Designing a nanobody against a phage head-tail connector protein

Our target is the phage gp6-like head-tail connector protein from Ligilactobacillus agilis, possibly just one domain of it.

Target sequence: MVTVEDLKNSLRIDNVEDDKLIQTFINSAESYIKSAVGKQADSLENDDRYKVAVIFLAGMYYQKRAETEVKIPYQIRSIIGQLQAEYQ

Starting nanobody: QVQLQESGGGLVQAGDSLRLSCAASGRTSNILFMGWFRQAPGKEREFVAASTPEAEYADSVKGRFTISRNNAKNTVYLQMNSLKPEDTAVYYCVALVVRVDEESGDEYFVRYWGQGTQVTVSS

Folding the sequences together gives this model.
């Protein structure tokens, strides 16, 4: 399970002021990836590729939260493709 | 692409309740979350609440504010109980949406903001 502390460690955030906003971005990243993978998405919780993708994507949302539009990196789409193939 | 219309703000006394609404219109099929931020005079815009699979609340409002969502209407509500003078702010609705570029196939996260609705709590 990806936690707020996992993301904060990844981004070197030292305070708690944004913890609830960070949790919202983690939840959004998880929803995006699970929707893209489709059925058996509940089996993803222990997959390290899934965890890395969630951390990266939520981290990107947080770092660029002032921007109107943020491109989803090809690397994340590639990981989703691998997960889709494995968890059909 | 997405327009957000807030309503329900006003002037109330401490201890009163208000209910804010925010309706999304336009290309709303890929909304990941809707939520609320607020900005008091002279302060930075701050997170209040978000409607994701689990609702999230800022510590300052937890237990007093409740967020809910009607997905059929693409509308989010913020029930604000036990209001305090420090809740005085402009409340902004926000939506996070996935947009797909038809030409490239690239996907983007796009944030949309409403115009804001004033909430004033007098003592």
């Amino acid at each position: 399970m990806v936690t707020v502390e996992d993301l904060k460690n990844s981004l070197r955030i030292d305070n708690v002021e944004d913890d609830k906003l960070i949790q919202t971005f983690i939840n959004s990243a998880e929803s995006y990836i699970k929707s893209a993978v489709g059925k058996q998405a509940d089996s993803l919780e222990n997959d390290d590729r899934y965890k890395v993708a969630v951390i990266f994507l939520a981290g990107m949302y947080y770092q660029k939260r002032a921007e109107t539009e943020v491109k989803i990196p090809y690397q994340i789409r590639s990981i989703i493709g691998q997960l889709q193939a494995e968890y059909q | 692409q997405v327009q957000l219309q807030e309503s329900g703000g006003g002037l109330v006394q401490a201890g009163d309740s208000l209910r804010l609404s925010c309706a999304a219109s336009g290309r709303t099929s890929n909304i990941l979350f809707m939520g609320w931020f607020r900005q008091a005079p002279g302060k930075e815009r701050e997170f209040v609440a978000a409607s994701t699979p689990e609702a999230e609340y800022a510590d300052s409002v937890k237990g007093r504010f409740t967020i809910s969502r009607n997905n059929a209407k693409n509308t989010v509500y913020l029930q604000m109980n036990s209001l305090k003078p420090e809740d005085t702010a402009v409340y902004y609705c926000v939506a996070l949406v996935v947009r797909v570029d038809e030409e490239s196939g690239d996907e983007y996260f796009v944030r949309y903001w409403g115009q804001g609705t004033q909430v004033t709590v007098s003592s």

The site combines a helical face, including the target's L21, T24, N27, Y32 and Y61, with a loop running from K64 to I72. The nanobody's CDR1, CDR2 and framework meet the helices, while CDR3 follows the loop. Residues are numbered sequentially along each chain, without an antibody numbering scheme.

All structures and outcomes here are computed, and only experiments could confirm them. Each round makes replacements in the nanobody and compares the result with the parent, the best design so far.

We begin with L32F in CDR1, and predicted binding is reduced. Leucine rests against the target's Y32, and phenylalanine reaches S28 and A29 as well. That extra contact does not explain the loss. Leucine stays.

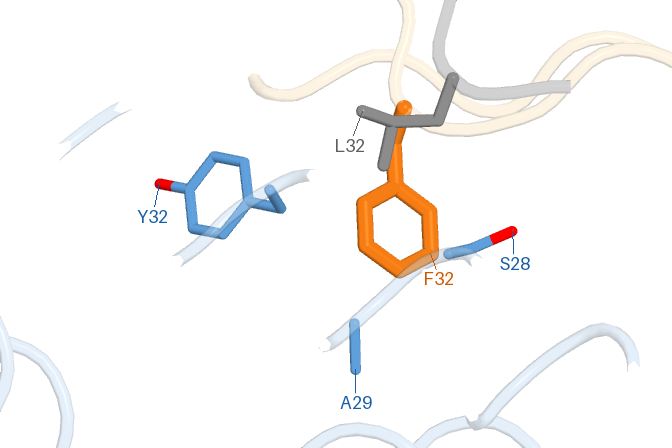
L32F near the target's S28, A29 and Y32, with the old side chain gray, the new one orange and target residues blue. These views use one predicted model apiece and draw its polar contacts as dashes; the discussion ignores those that don't recur across predictions.

Next comes E56Y in CDR2, and predicted affinity falls. Tyrosine preserves glutamate's contact with the target's Q23 and its hydrogen bond to N27, but the nanobody's F47 loses touch with L21. The ring may be awkward to accommodate, and we keep the parent.

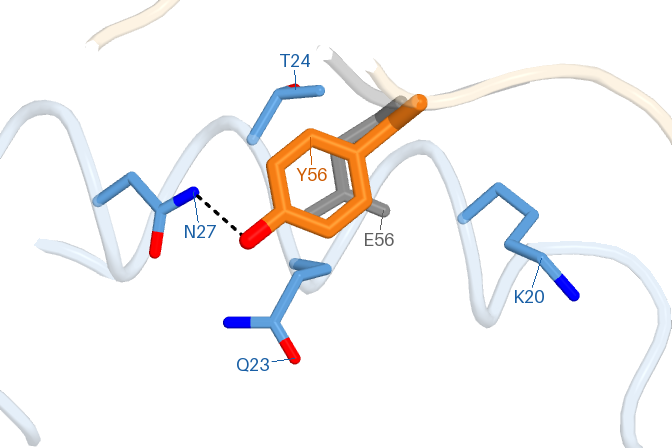
E56Y with the target's Q23 and N27.

With E56L, predicted binding is essentially unchanged. Leucine lies against the target's Q23 and T24 and cannot hydrogen-bond to N27, so that bond seems dispensable. F47 loses L21 here too, so that loss alone is unlikely to explain the tyrosine result. Glutamate remains.

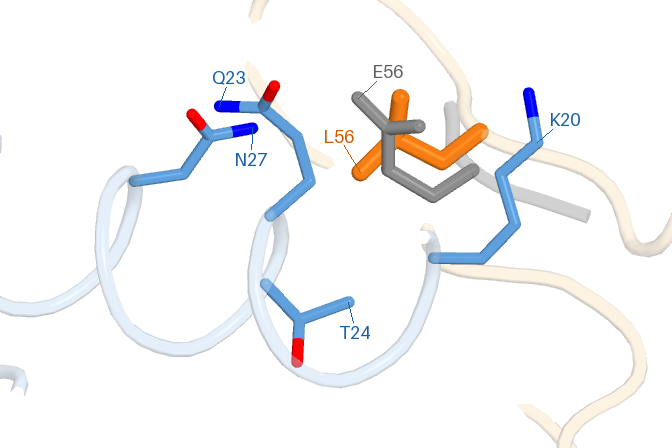
E56L beside the target's Q23, T24 and N27.

F33L in CDR1 leaves predicted affinity about level. Phenylalanine sits against the target's T24 and S28, which leucine only grazes, while the nanobody's F47 and E56 pick up contact with T24. The ring appears unnecessary, but the parent stands.

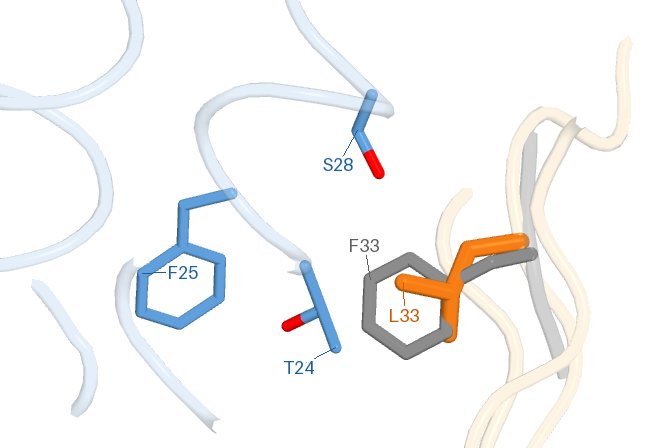
F33L near the target's T24, F25 and S28.

Moving to CDR3, F109P is computed to be strongly unfavorable. Phenylalanine nestles among the target's Y32, L57, M60, Y61 and I72, and its backbone hydrogen-bonds to V70. Proline yields no reliable model of the complex, so we discard it. It lacks both the aromatic ring and a backbone NH, and either could matter.

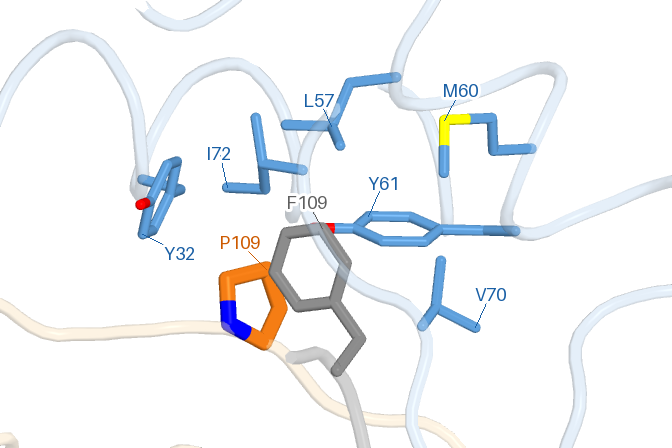
F109P amid the target's Y32, L57, M60, Y61, V70 and I72.

Pairing A50S with Y108G makes little difference to predicted binding. Serine in CDR2 keeps alanine's contact with the target's T24 and adds a hydrogen bond. Glycine gives up tyrosine's packing along E69, V70 and K71, and the nanobody's D106 loses its salt bridge to K71. A gain may be offsetting a loss, and neither replacement is kept.

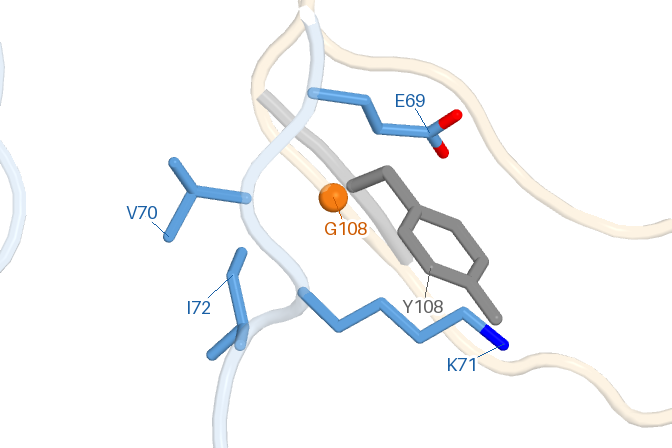
Y108G along the target's loop from E69 to I72.

For A50H with P53Y, predicted affinity is lower. Histidine still touches the target's T24, and tyrosine hydrogen-bonds to E30 where proline merely brushed S31. However, the nanobody's F47 loses L21 and its E56 loses the bond to N27. Added bulk or the loss of proline's rigidity could unsettle CDR2. Both are dropped.

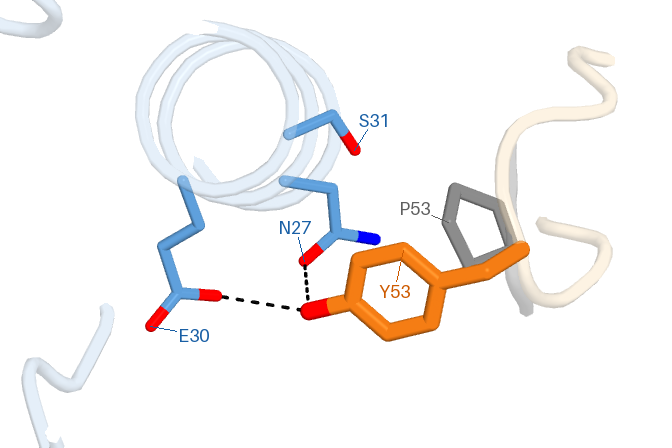
P53Y near the target's N27, E30 and S31.

Now we combine E54Q with R111F, and predicted binding is improved. Position 54 hardly reaches the target's N27 with either side chain. R111 hydrogen-bonds to the backbone at R65 and T68, whereas phenylalanine lies against F25 and R65. Covering nonpolar surface and removing a positive charge near R65 could both help, though we cannot separate this from E54Q. The pair enters the parent.

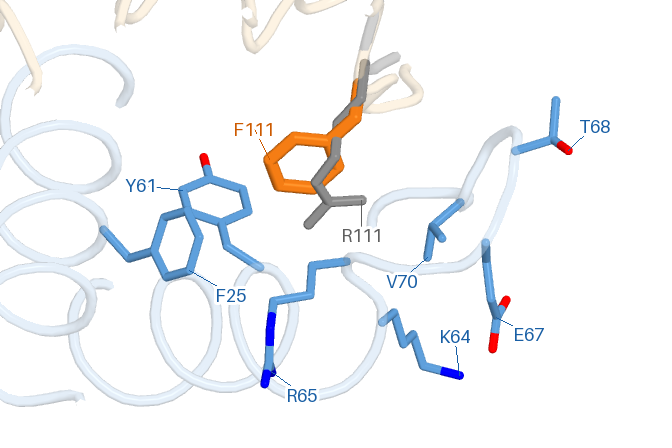
R111F among the target's F25, Y61, R65 and T68.

With V110T next door, predicted affinity rises. Valine simply touches the target's E69. Threonine is similar in shape but carries a hydroxyl, and it hydrogen-bonds to both the side chain and backbone of E69 while contacting T68. The nanobody's F111 also gains Y61. A polar group seems to suit this stretch of loop, and we carry it forward.

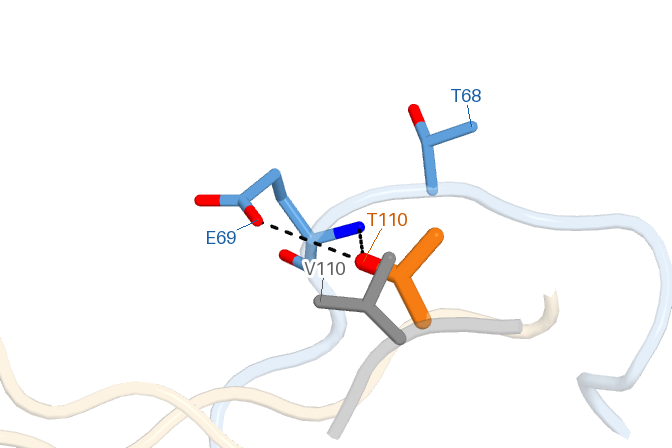
V110T beside the target's T68 and E69.

We return to L32F on this parent, and predicted binding is about the same. The ring keeps leucine's contact with the target's Y32 and adds S31. Its effect apparently depends on the surrounding sequence, but in neither setting does extra bulk help. We retain leucine.

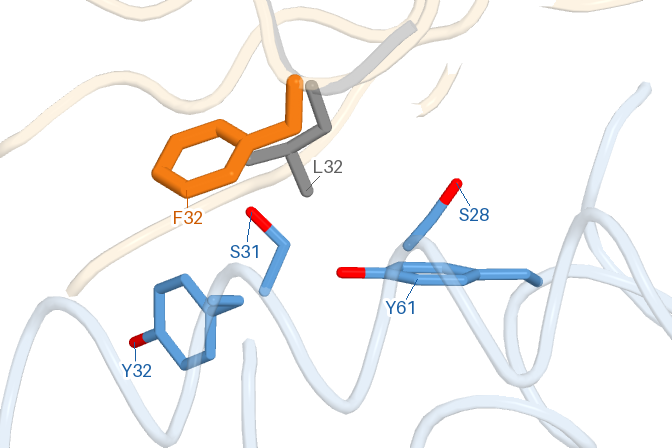
L32F with the target's S28, S31 and Y32.

F33M is computed to be favorable. In this parent, phenylalanine presses against the target's T24 and F25, while methionine makes only glancing contact. The nanobody's Q54 settles against N27, as T52 and E56 lose their hydrogen bonds to it. These contacts offer no clear explanation, though methionine's flexibility may allow a fit that neither phenylalanine nor branched leucine can. This becomes the parent.

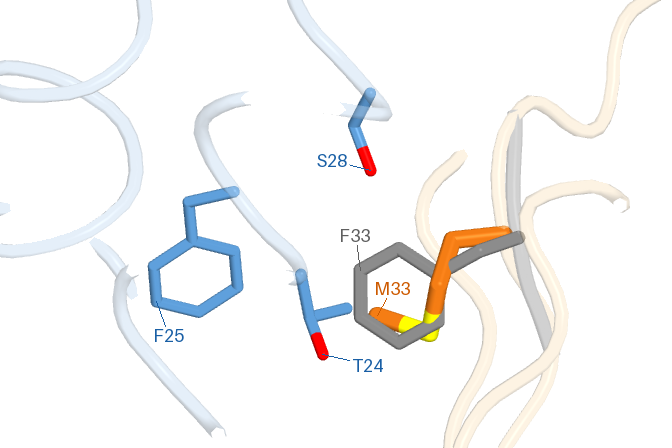
F33M near the target's T24, F25 and S28.

With Y108F and F109V together, predicted affinity falls sharply. Position 108 keeps its contacts with the target's E69, V70 and K71 without the hydroxyl. Valine at 109 still reaches Y61 and I72, but loses the packing with M60 and V70 and the backbone bond to E69. An underfilled pocket is the likelier cause, though neither replacement is tested alone. We keep neither.

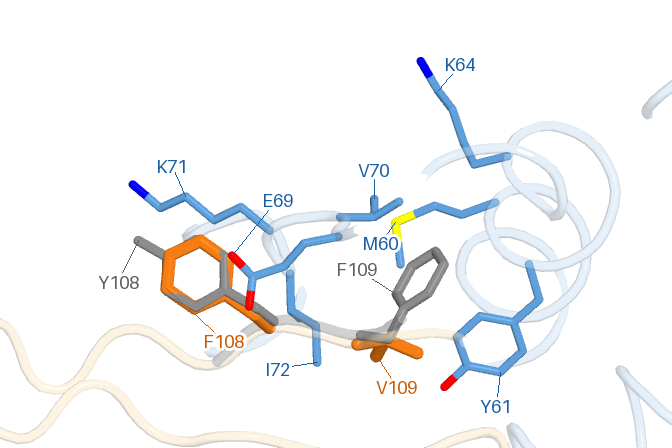
Y108F and F109V with the target's M60, Y61 and E69 to I72.

For L96F, earlier in CDR3, predicted binding is greatly reduced. Leucine contacts the target's Y61. Phenylalanine does too and adds S28, but the nanobody's F111 loses Y61, suggesting that the larger ring crowds its neighbor. The parent is retained.

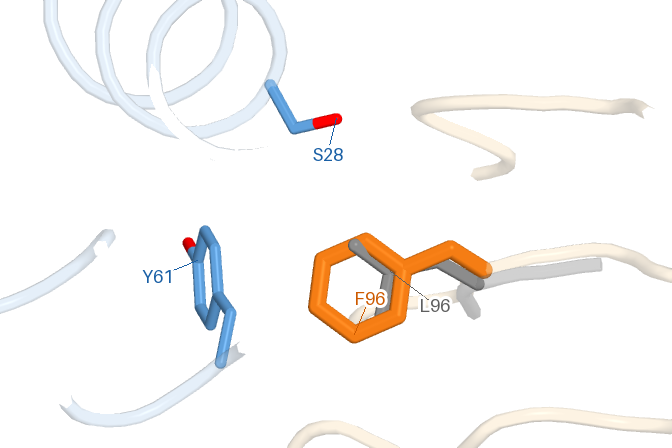
L96F beside the target's S28 and Y61.

L96S also gives much lower predicted affinity. Serine loses the target's Y61 and scarcely reaches S28, and the nanobody's D106 loses its salt bridge to R77. Taken together, these rounds suggest a space that needs a hydrophobic side chain of about leucine's size, so leucine stays.

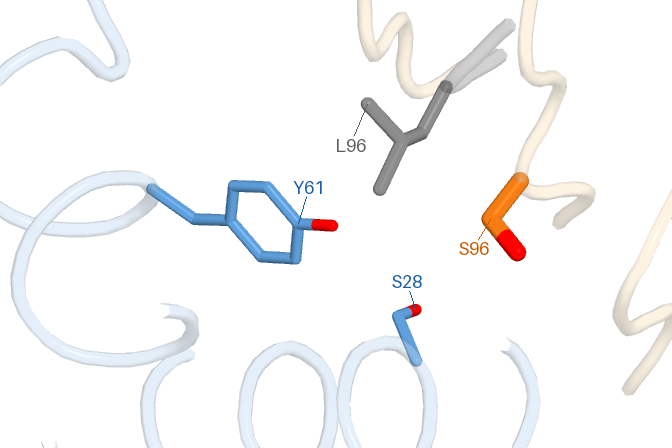
L96S with the target's S28 and Y61.

Combining L32I and F111I leaves predicted binding roughly unchanged. I32 keeps the target's Y32 and adds S28. I111 lets go of Y61 but retains F25 and R65, hinting that nonpolar character matters more here than aromaticity, unless L32I is compensating. The parent carries on.

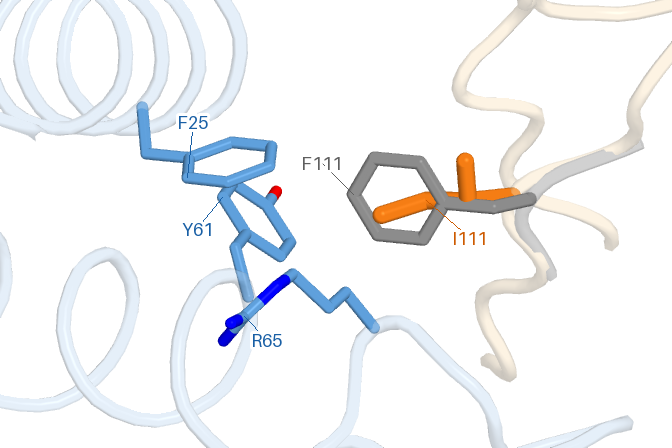
F111I near the target's F25, Y61 and R65.

F109L with F111R is computed to be very unfavorable. Leucine reaches the target's L57, Y61 and I72, but gives up packing with M60 and V70 and the backbone bond to E69. Arginine hydrogen-bonds to Y61 and the backbone at R65 and T68, yet leaves F25. The polar contacts apparently cannot make up for the lost packing, and we set both aside.

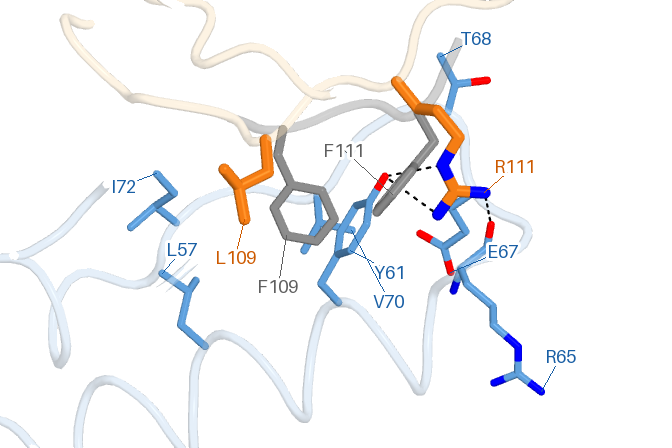
F109L and F111R among the target's L57, Y61, R65, T68, V70 and I72.

When F109L is paired with T110V, predicted affinity is far lower. Leucine holds the target's M60, Y61 and I72, but again loses packing with V70 and the backbone bond to E69. Valine forfeits threonine's hydrogen bonds to E69. Because this also reverses an earlier gain, we cannot assign the whole loss to position 109. Neither is adopted.

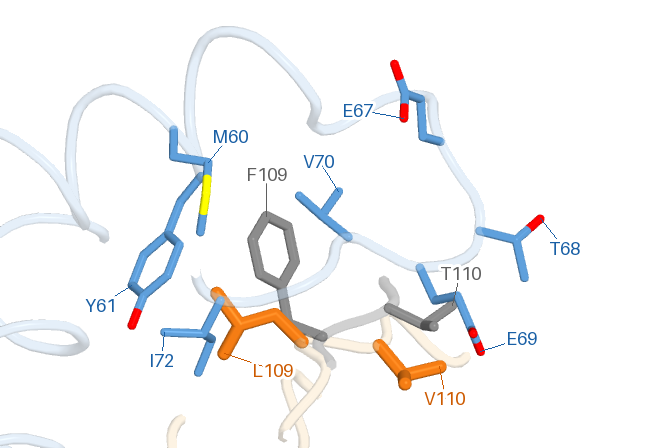
F109L and T110V with the target's M60, Y61, T68, E69, V70 and I72.

The best design therefore carries F33M, E54Q, V110T and R111F. Its predicted binding is greatly improved over the start, and its interface is modelled with confidence.

Final nanobody: QVQLQESGGGLVQAGDSLRLSCAASGRTSNILMMGWFRQAPGKEREFVAASTPQAEYADSVKGRFTISRNNAKNTVYLQMNSLKPEDTAVYYCVALVVRVDEESGDEYFTFYWGQGTQVTVSS

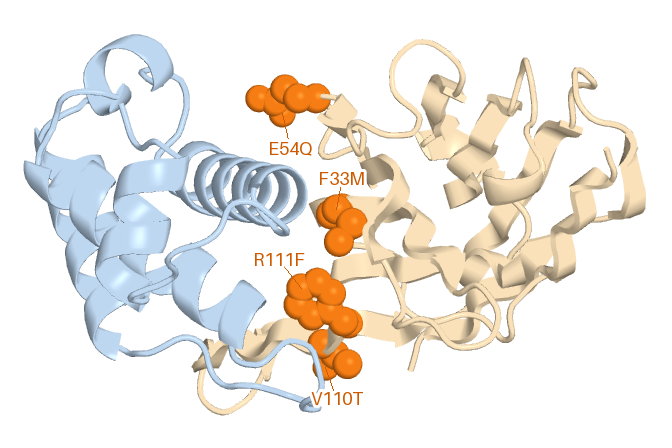
The final complex, with the target pale blue, the nanobody pale orange and side chains that differ from the start as orange spheres.

So what does this target want? The predictions favor a CDR3 that pairs its backbone with the target's loop and places hydrophobic side chains around Y61. That means leucine at nanobody position 96, phenylalanine at 109 and probably a nonpolar residue at 111, facing the target's F25. At 110, they favor threonine's hydroxyl for bonding to E69. The model also retains salt bridges from the nanobody's R99 to E69 and D106 to K71 and R77, though neither nanobody position is varied.

On the helical face, the predictions favor methionine at 33, while hydrogen bonds to the target's N27 appear optional. They argue against proline or smaller side chains at 109, a large ring or small polar residue at 96, and extra bulk in CDR2, even when it adds contacts.